Side-chain swaps in a minibinder against molybdopterin synthase

Target, the molybdopterin synthase catalytic subunit from Phycisphaerales: MSAMQPEIQIAIGDGPVSMDTMNWPGDCGAECIFVGRTRDEVHPKYGKLIRLSYEVYEPMSLKLMQTMCEEIAKQFDARAIRMIHSKGDVAPGEGSVVIQVATPHRSESFTACKALIDRLKHELPIWKREIWESGETYVEGCCAHHPDDRKDISEHPSQGSQNHG

Starting binder, 65 residues: MELSEAERQEAVDRVNELAATQGFEPDEDYRYDRERGEFVAVRDQPEEFIRALQEMLYRQAERLA

In silico complex, binder last:
């Protein structure tokens, strides 16, 4: 059980996000930081990745972020956590997610930080659109109606998926 | 990815747990329609809420696959 309430900072930031210096808890000797960045990618049909565009359902996401940080802090004795996810546009090389965890000792900081990024990826209602040189794609999390369970949907104005009616 | 019936239920259960931390109860605020494979509103809920539950289900399915 945590002796004190952890300091938790969460946000959904407009555009790219980056790590920052936390108000350091004096009883912590370790900090683990994870930064998720947009990679250079090339789509076989649409060319180079120009940017990602994130959509976030903020009312639920903010509460889920608060809850998971509280749970992980209790589980791993984290004394401070900063968790920021972007909304809107991020270019290759720019950050879309930052997680910073302070713990008394290093083993817990690695474990808590990994647990937080895993939970963020699996629990938050965040959509990602990919804007390529000549097209756009997105992944929609719907389990219905496609030939396979994973949905990769291309939304491009120049392709024949539009009705010409 | 295809999920077993048990894995699909686990994914649905996890989404229900996450929604409960936000004050939403299955069968009161929403429910999972197994024939359609989708969540539906039981009460008057914003379409964005149901869409969010669907995305959370997909992410759980990815975790389990």

The target site combines helical residues (Met60, Lys63, Leu64, Thr67, Lys121 to Glu123), strand residues (Glu55, Val56, Ile126, Trp127) and loop residues (Tyr57, Leu124, Pro125, Glu140 to Cys142). The binder meets it mainly with its second helix, helped by its first. All structures and outcomes here are computed, so a change in binding is a prediction and not a measurement.

Each design is made from, and compared with, the best design so far. Swapped residues are always the binder's, and the partners they touch are the target's. Both chains start with a Glu55.

Design 1. Binder Glu55 rests against target Pro125 and Trp127 and hydrogen-bonds to Trp127 and the Gly141 backbone, while binder Arg63 touches His122. What does Glu55→Leu + Arg63→Asn do? Prediction: The design ranks far lower than the start. Leu55 contacts Pro125, Ile126, Trp127 and Glu140, and Asn63 still touches His122, but the binder shifts and its Arg59 loses hydrogen bonds to the Lys121 and Leu124 backbones. That rearrangement may be the cost, though neither swap can be singled out.

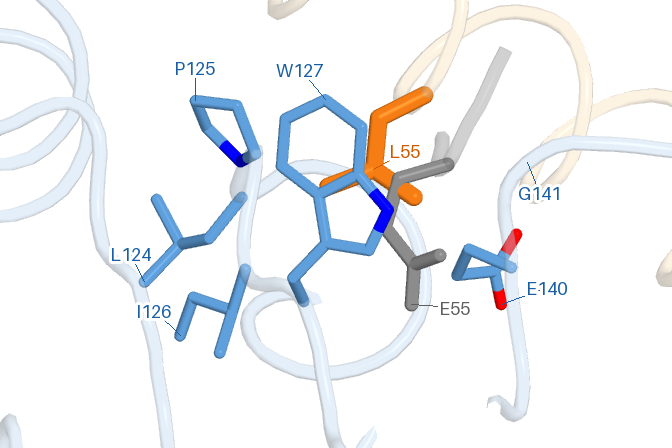
Glu55→Leu, with the old side chain gray, the new one orange, and target residues including Pro125, Trp127 and Gly141 blue. Here and below, any dashes link polar atoms that lie close in one sampled model; the text goes by what most predictions agree on, which may be fewer bonds.

Design 2. Binder Met56 lies against target Met60 and Pro125. Binder Arg59 touches His122 and hydrogen-bonds to the backbones of Lys121, Leu124 and Ile126. How does Met56→Ile + Arg59→Lys fare? Prediction: The modelled interface improves, and both swaps are carried forward. In a shifted pose, Ile56 contacts Glu123 and Pro125, while Lys59 keeps His122 and the bonds to Leu124 and Ile126. The stiffer, branched isoleucine may fit well beside the proline, but either swap could supply the gain.

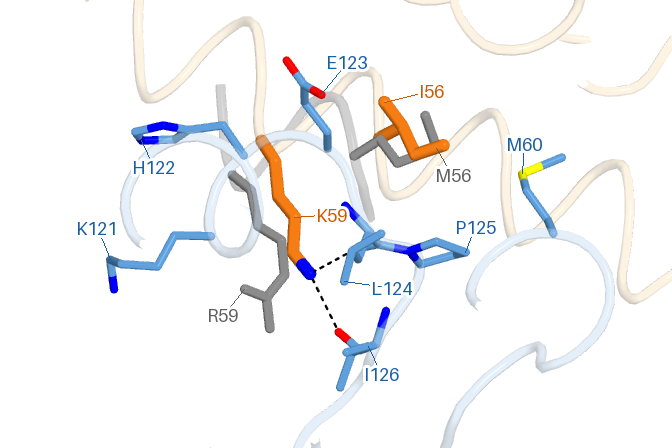
Met56→Ile + Arg59→Lys beside target Met60 and Lys121 through Ile126.

Design 3. Binder Ala52 sits among target Tyr57, Met60 and Pro125, and binder Tyr58 leans on Gly141. What follows from Ala52→Phe + Tyr58→His? Prediction: The design is far less likely to bind, by the model, and cannot be placed reliably. A phenyl ring plausibly crowds the space that held a methyl group, although the histidine may also contribute.

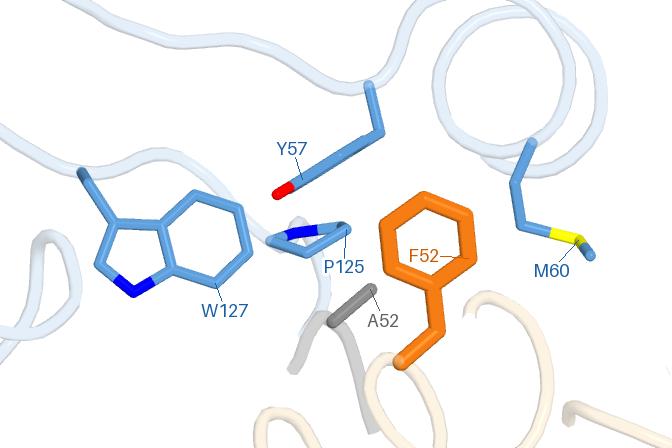
Ala52→Phe with target Tyr57, Met60, Pro125 and Trp127.

Design 4. Binder Leu53 only grazes target Met60, whereas binder Lys59 touches His122 and bonds to the Leu124 and Ile126 backbones. Where does Leu53→Ala + Lys59→His rank? Prediction: It ranks far lower, with no dependable binding geometry. Leucine may support the binder's own fold, or a rigid histidine ring may fit poorly at 59, but there are no new contacts to decide between these ideas.

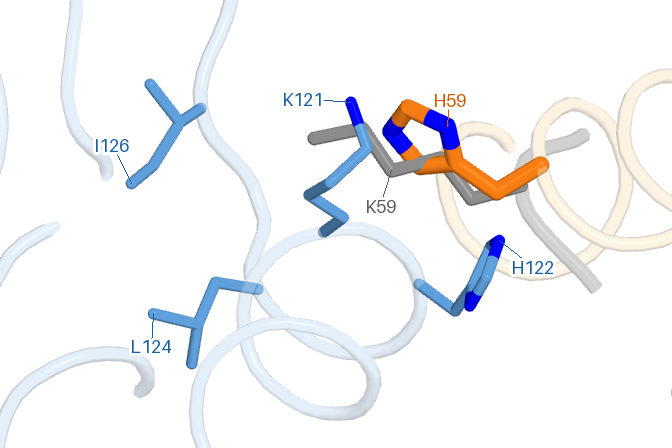
Lys59→His laid onto the earlier pose, with target Lys121, His122, Leu124 and Ile126.

Design 5. Binder Arg51 forms a salt bridge with target Glu55 and lies against Trp127, while binder Ala52 touches Tyr57, Met60 and Pro125. What is the effect of Arg51→Asp + Ala52→Met? Prediction: The predicted effect is strongly negative, and the binder's position becomes uncertain. Aspartate would face a like charge on target Glu55, and methionine may be too large for the alanine's place.

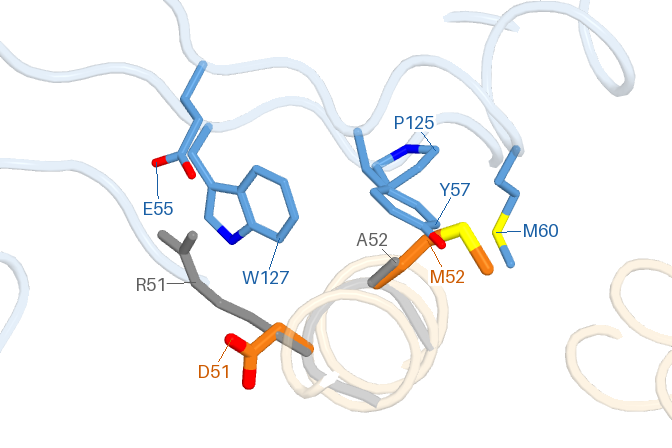
Arg51→Asp + Ala52→Met laid onto the earlier pose, with target Glu55, Tyr57, Pro125 and Trp127.

Design 6. Binder Gln22, on the first helix, contacts target Lys63 and Leu64, and binder Ala52 faces Tyr57, Met60 and Pro125. How does Gln22→Lys + Ala52→Leu compare? Prediction: It is far inferior by the score, and no trustworthy complex emerges. Repulsion between the new lysine and target Lys63 is one possible cause, and added bulk at 52 is again another.

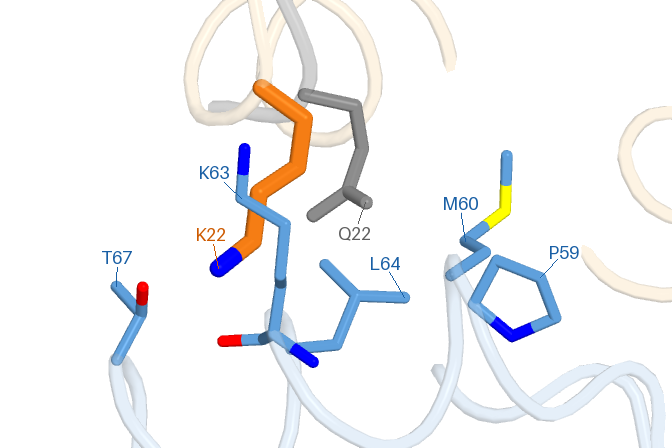
Gln22→Lys laid onto the earlier pose, near target Met60, Lys63 and Leu64.

Design 7. Binder Arg51 engages target Glu55 and Trp127, and binder Ile56 rests on Glu123 and Pro125. What happens with Arg51→Val + Ile56→Lys? Prediction: The modelled interface deteriorates sharply, leaving no well-defined pose. Burying a lysine's charge beside the nonpolar Pro125 is probably costly. Valine also cannot form the salt bridge and is less suited to a helix than arginine.

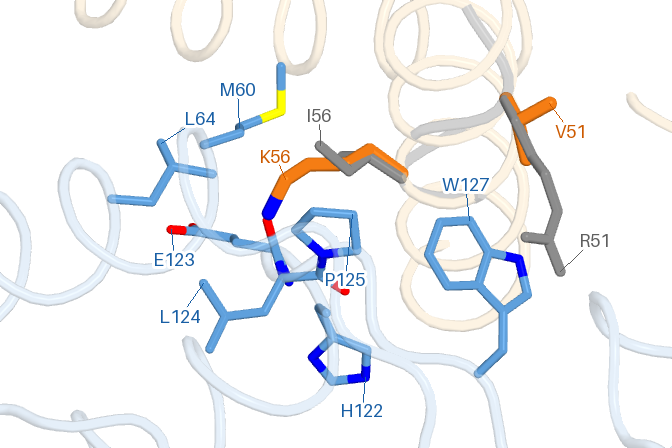
Arg51→Val + Ile56→Lys laid onto the earlier pose, with target Met60, Glu123, Pro125 and Trp127.

Design 8. Binder Phe49 presses against target Met60, and binder Gln60 hydrogen-bonds to the His122 backbone. What comes of Phe49→Leu + Gln60→Ser? Prediction: This pair ranks far lower. Leu49 only brushes Tyr57 and Met60, and Ser60 scarcely reaches His122. Both replacements appear too short to maintain the original interactions, though their shares of the loss are unknown.

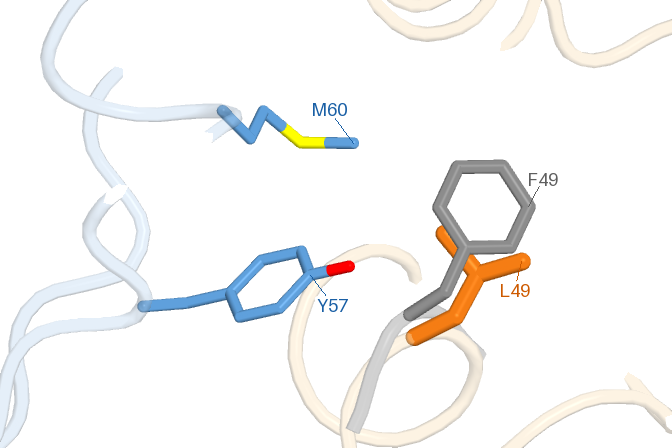
Phe49→Leu beside target Tyr57 and Met60.

Design 9. Binder Tyr58 touches target Gly141, and binder Gln60 bonds to the His122 backbone. How does the model judge Tyr58→Trp + Gln60→Ser? Prediction: By the model, the design is much less likely to bind, and its placement is unresolved. Serine may again fall short of His122, and the larger indole may fit badly against the Gly141 loop.

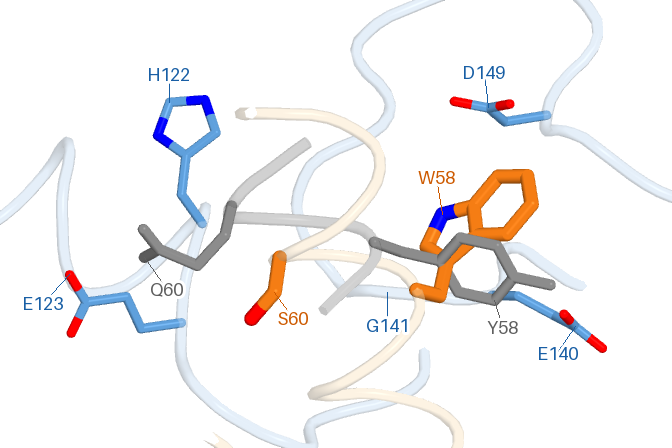
Tyr58→Trp + Gln60→Ser with target His122, Glu123, Glu140 and Gly141.

Design 10. Binder Arg14 makes a salt bridge with target Glu123, close to the like charge of target Arg119. Binder Glu48 lies against Tyr57. What does Arg14→Tyr + Glu48→Phe bring? Prediction: The design is greatly inferior by the score, without a credible docked arrangement. Losing the salt bridge may outweigh any relief from Arg119, and a phenyl ring may not fit beside Tyr57.

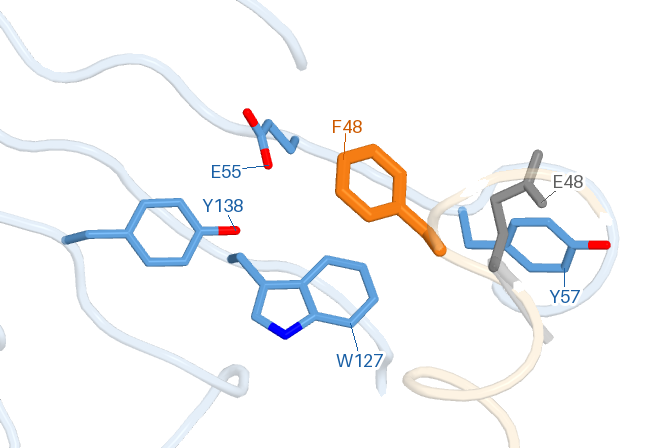
Glu48→Phe with target Glu55, Tyr57, Trp127 and Tyr138.

Design 11. Binder Leu18 contacts target Leu64 and Glu123, while binder Glu55 touches and hydrogen-bonds to Trp127. Which way does Leu18→Phe + Glu55→Asp move the ranking? Prediction: The design ranks much lower, and the model cannot settle on a pose. Aspartate keeps the charge but may be too short to engage Trp127, while phenylalanine may crowd the first helix against Leu64.

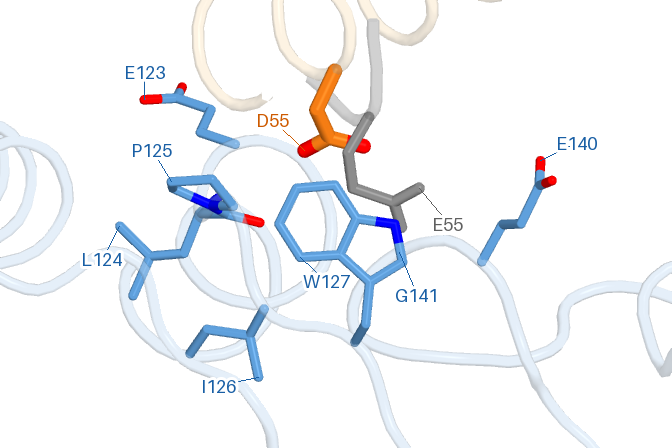
Binder Glu55→Asp near target Pro125, Ile126, Trp127 and Gly141.

Design 12. Binder Arg14 pairs with target Glu123, and binder Leu18 touches both Glu123 and Leu64. What results from Arg14→Leu + Leu18→Phe? Prediction: The predicted effect is large and negative. Leu14 has no lasting target contact, and Phe18 keeps the leucine's partners. The binder shifts, so that its Glu62 reaches Cys142, its Gln22 leaves Lys63 and its Ile56 leaves Glu123. The missing salt bridge, the larger ring or both may unseat the first helix.

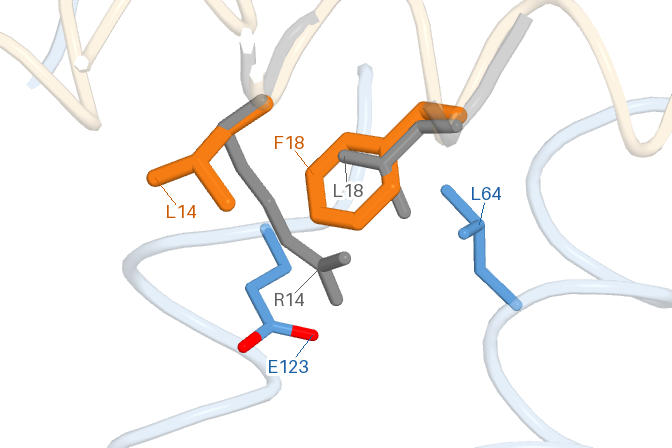
Arg14→Leu + Leu18→Phe beside target Leu64 and Glu123, with the old binder laid onto the new pose.

Design 13. Binder Gln22 lies against target Lys63 and Leu64, and binder Glu55 hydrogen-bonds to Trp127 while resting on it. How does Gln22→Ala + Glu55→Leu fare? Prediction: It ranks higher and becomes the best design so far. Ala22 touches Met60 and Lys63, and Leu55 covers Pro125, Ile126 and Trp127. As the pose shifts, binder Thr21 meets Leu64, binder Leu53 meets Met60, and binder Glu48 nears the like-charged target Glu55. Binder Phe49 loses Met60, Ile56 loses Glu123, and Lys59 loses its Ile126 bond. Nonpolar packing may repay the lost hydrogen bonds, but Leu55 also appears in design 1, so any benefit seems to depend on the accompanying residues.

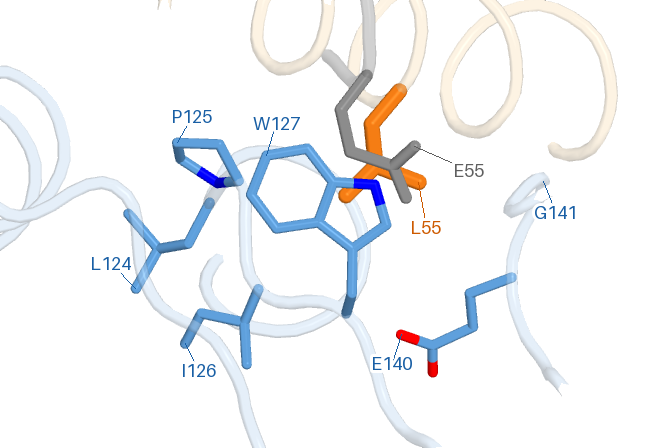
Binder Glu55→Leu with target Pro125, Ile126, Trp127 and Glu140.

Design 14. Binder Leu55 covers target Pro125 through Trp127. Binder Lys59 touches His122 and now bonds to the Lys121 and Leu124 backbones. What does Leu55→Arg + Lys59→Arg do? Prediction: The modelled interface deteriorates. Arg55 keeps Pro125 and Trp127, bonds to the Ile126 and Glu140 backbones, and links its own backbone to that of Gly141. Arg59 touches Lys121 and His122 but loses the Leu124 bond. The added hydrogen bonds bring no net gain, perhaps because stripping water from an arginine at 55 is expensive.

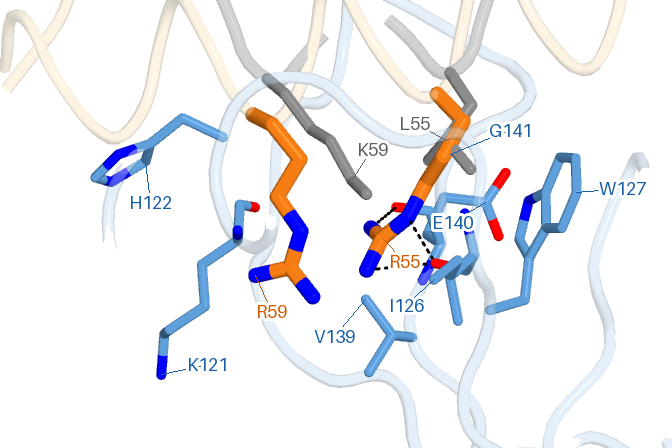
Leu55→Arg + Lys59→Arg with target Lys121, His122, Ile126, Trp127 and Glu140.

Design 15. Binder Arg51 pairs with target Glu55 and leans on Trp127, while binder Lys59 contacts His122 and the Lys121 and Leu124 backbones. Where does Arg51→Gln + Lys59→Asn rank? Prediction: It ranks about the same and is not adopted. Gln51 touches His145 and Asn59 touches His122, without the salt bridge or backbone bonds. The contacts do not explain the tie, which suggests that those polar interactions are dispensable here.

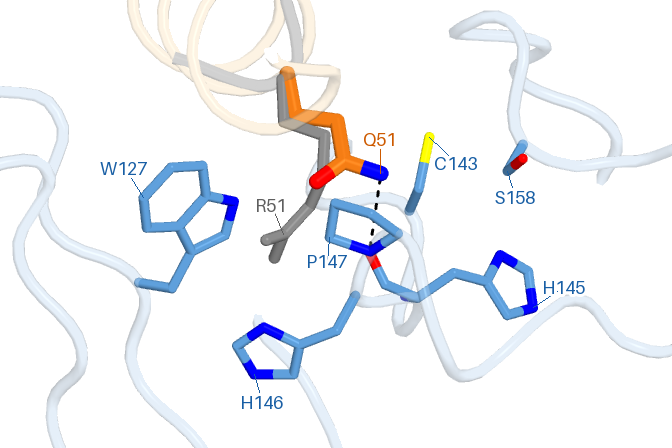
Arg51→Gln near target Trp127 and His145, with the old binder laid onto the new pose.

Design 16. Binder Thr21 rests on target Leu64 and Thr67, and binder Gln45, in a loop, has no consistent target partner. What follows from Thr21→Ile + Gln45→Val? Prediction: The design is superior by the score, and both swaps are kept. Ile21 has the threonine's partners, and Val45 also lacks a regular contact. Binder Phe49 regains Met60, Ile56 regains Glu123 and Lys59 regains its Ile126 bond, while binder Ala22 stops packing against Lys63. Isoleucine plausibly suits the nonpolar Leu64 better, although valine could act indirectly through the loop.

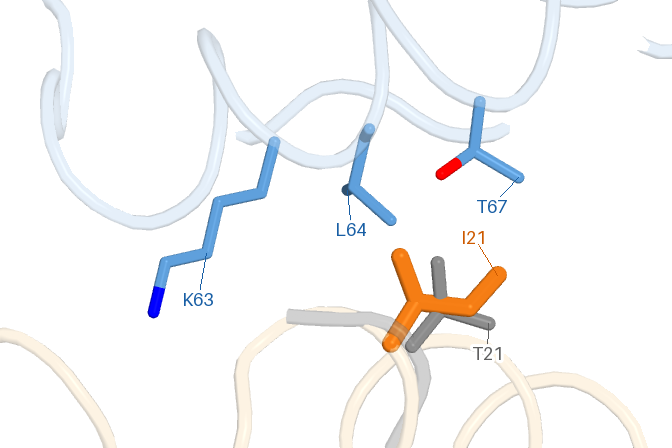
Thr21→Ile beside target Lys63, Leu64 and Thr67.

Design 17. Binder Ala52 sits against target Tyr57 and Pro125, and binder Ile56 against Met60, Glu123 and Pro125. How does Ala52→Phe + Ile56→His compare? Prediction: It is far less likely to bind, by the model. Phe52 touches Met60 and Pro125, while His56 contacts Glu123 and bonds to its backbone. The binder moves, its Arg51 bonding to Tyr138 and its Leu55 trading Pro125 and Ile126 for Glu140. The two rings probably disrupt the close fit around Pro125.

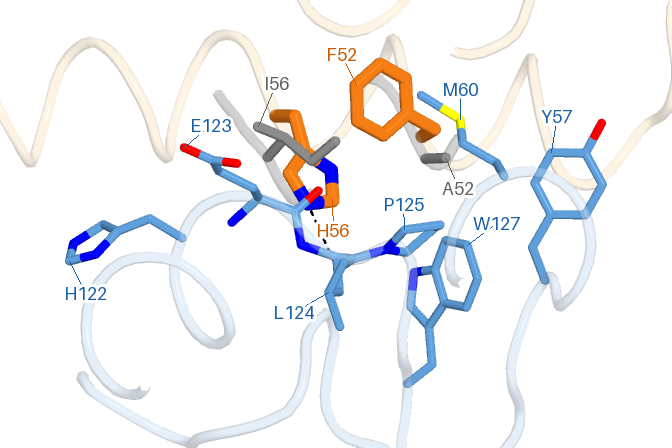
Ala52→Phe + Ile56→His with target Tyr57, Met60, Glu123 and Pro125.

Design 18. Binder Arg51 contacts target Glu55 and Trp127, whereas binder Glu62 only skims Glu140. What is the effect of Arg51→Gln + Glu62→Lys? Prediction: The predicted effect is roughly neutral, and the best design so far stands. Gln51 still lies against Trp127, and Lys62 makes only faint contact with Gln162 and Asn163. The salt bridge at 51 again seems to matter little, and position 62 appears peripheral.

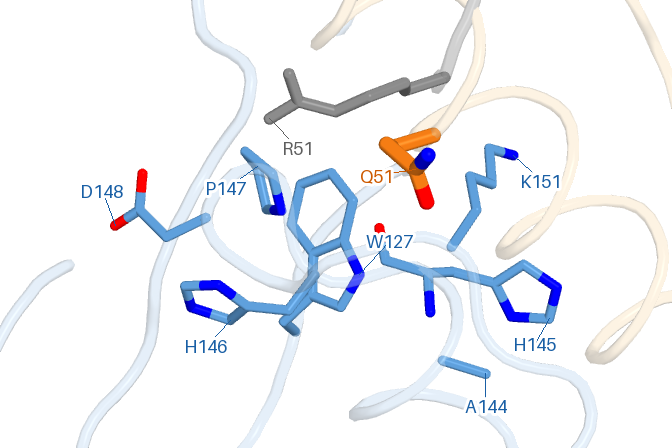
Arg51→Gln with target Trp127 and Ala144 through Asp148.

The overall best is design 16, which ranks far higher than the start and has a confidently predicted interface. It carries Thr21→Ile + Gln22→Ala + Gln45→Val + Glu55→Leu + Met56→Ile + Arg59→Lys.

Final binder: MELSEAERQEAVDRVNELAAIAGFEPDEDYRYDRERGEFVAVRDVPEEFIRALQLILYKQAERLA

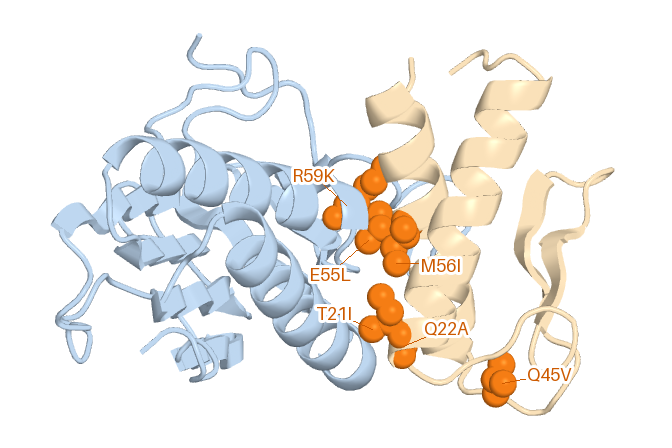
The whole final complex, with the target pale blue, the binder pale orange and the side chains that differ from the start as orange spheres.

What does this target want from a binder? Every design changes two residues, so the preference at any one position is an inference. The predictions favor a compact nonpolar face on the second helix, centered on target Pro125: a small alanine at 52, leucine at 55 reaching Ile126 and Trp127, and isoleucine at 56 touching Met60 and Glu123. Binder Phe49 extends that face over Tyr57 and Met60. On the first helix, they favor aliphatic Leu18 and Ile21 against target Leu64, a small Ala22 beside Met60, and a positive Arg14 paired with Glu123.

Around that core, the favored design places Tyr58 against target Glu140 and Gly141, Arg63 against His122, and a glutamine at 60 long enough to reach the His122 backbone. Binder Lys59 bonds to the Leu124 and Ile126 backbones, and binder Arg51 pairs with target Glu55, but neutral amides appear to be tolerated at both positions.

The predictions disfavor designs with bulk at binder position 52, phenylalanine at 18, lysine or histidine at 56, aspartate or arginine at 55, serine at 60, or loss of Arg14. They also suggest caution with an acid at 51 facing target Glu55 or a lysine at 22 facing target Lys63. Overall, close nonpolar fit appears to count for more in these models than extra hydrogen bonds.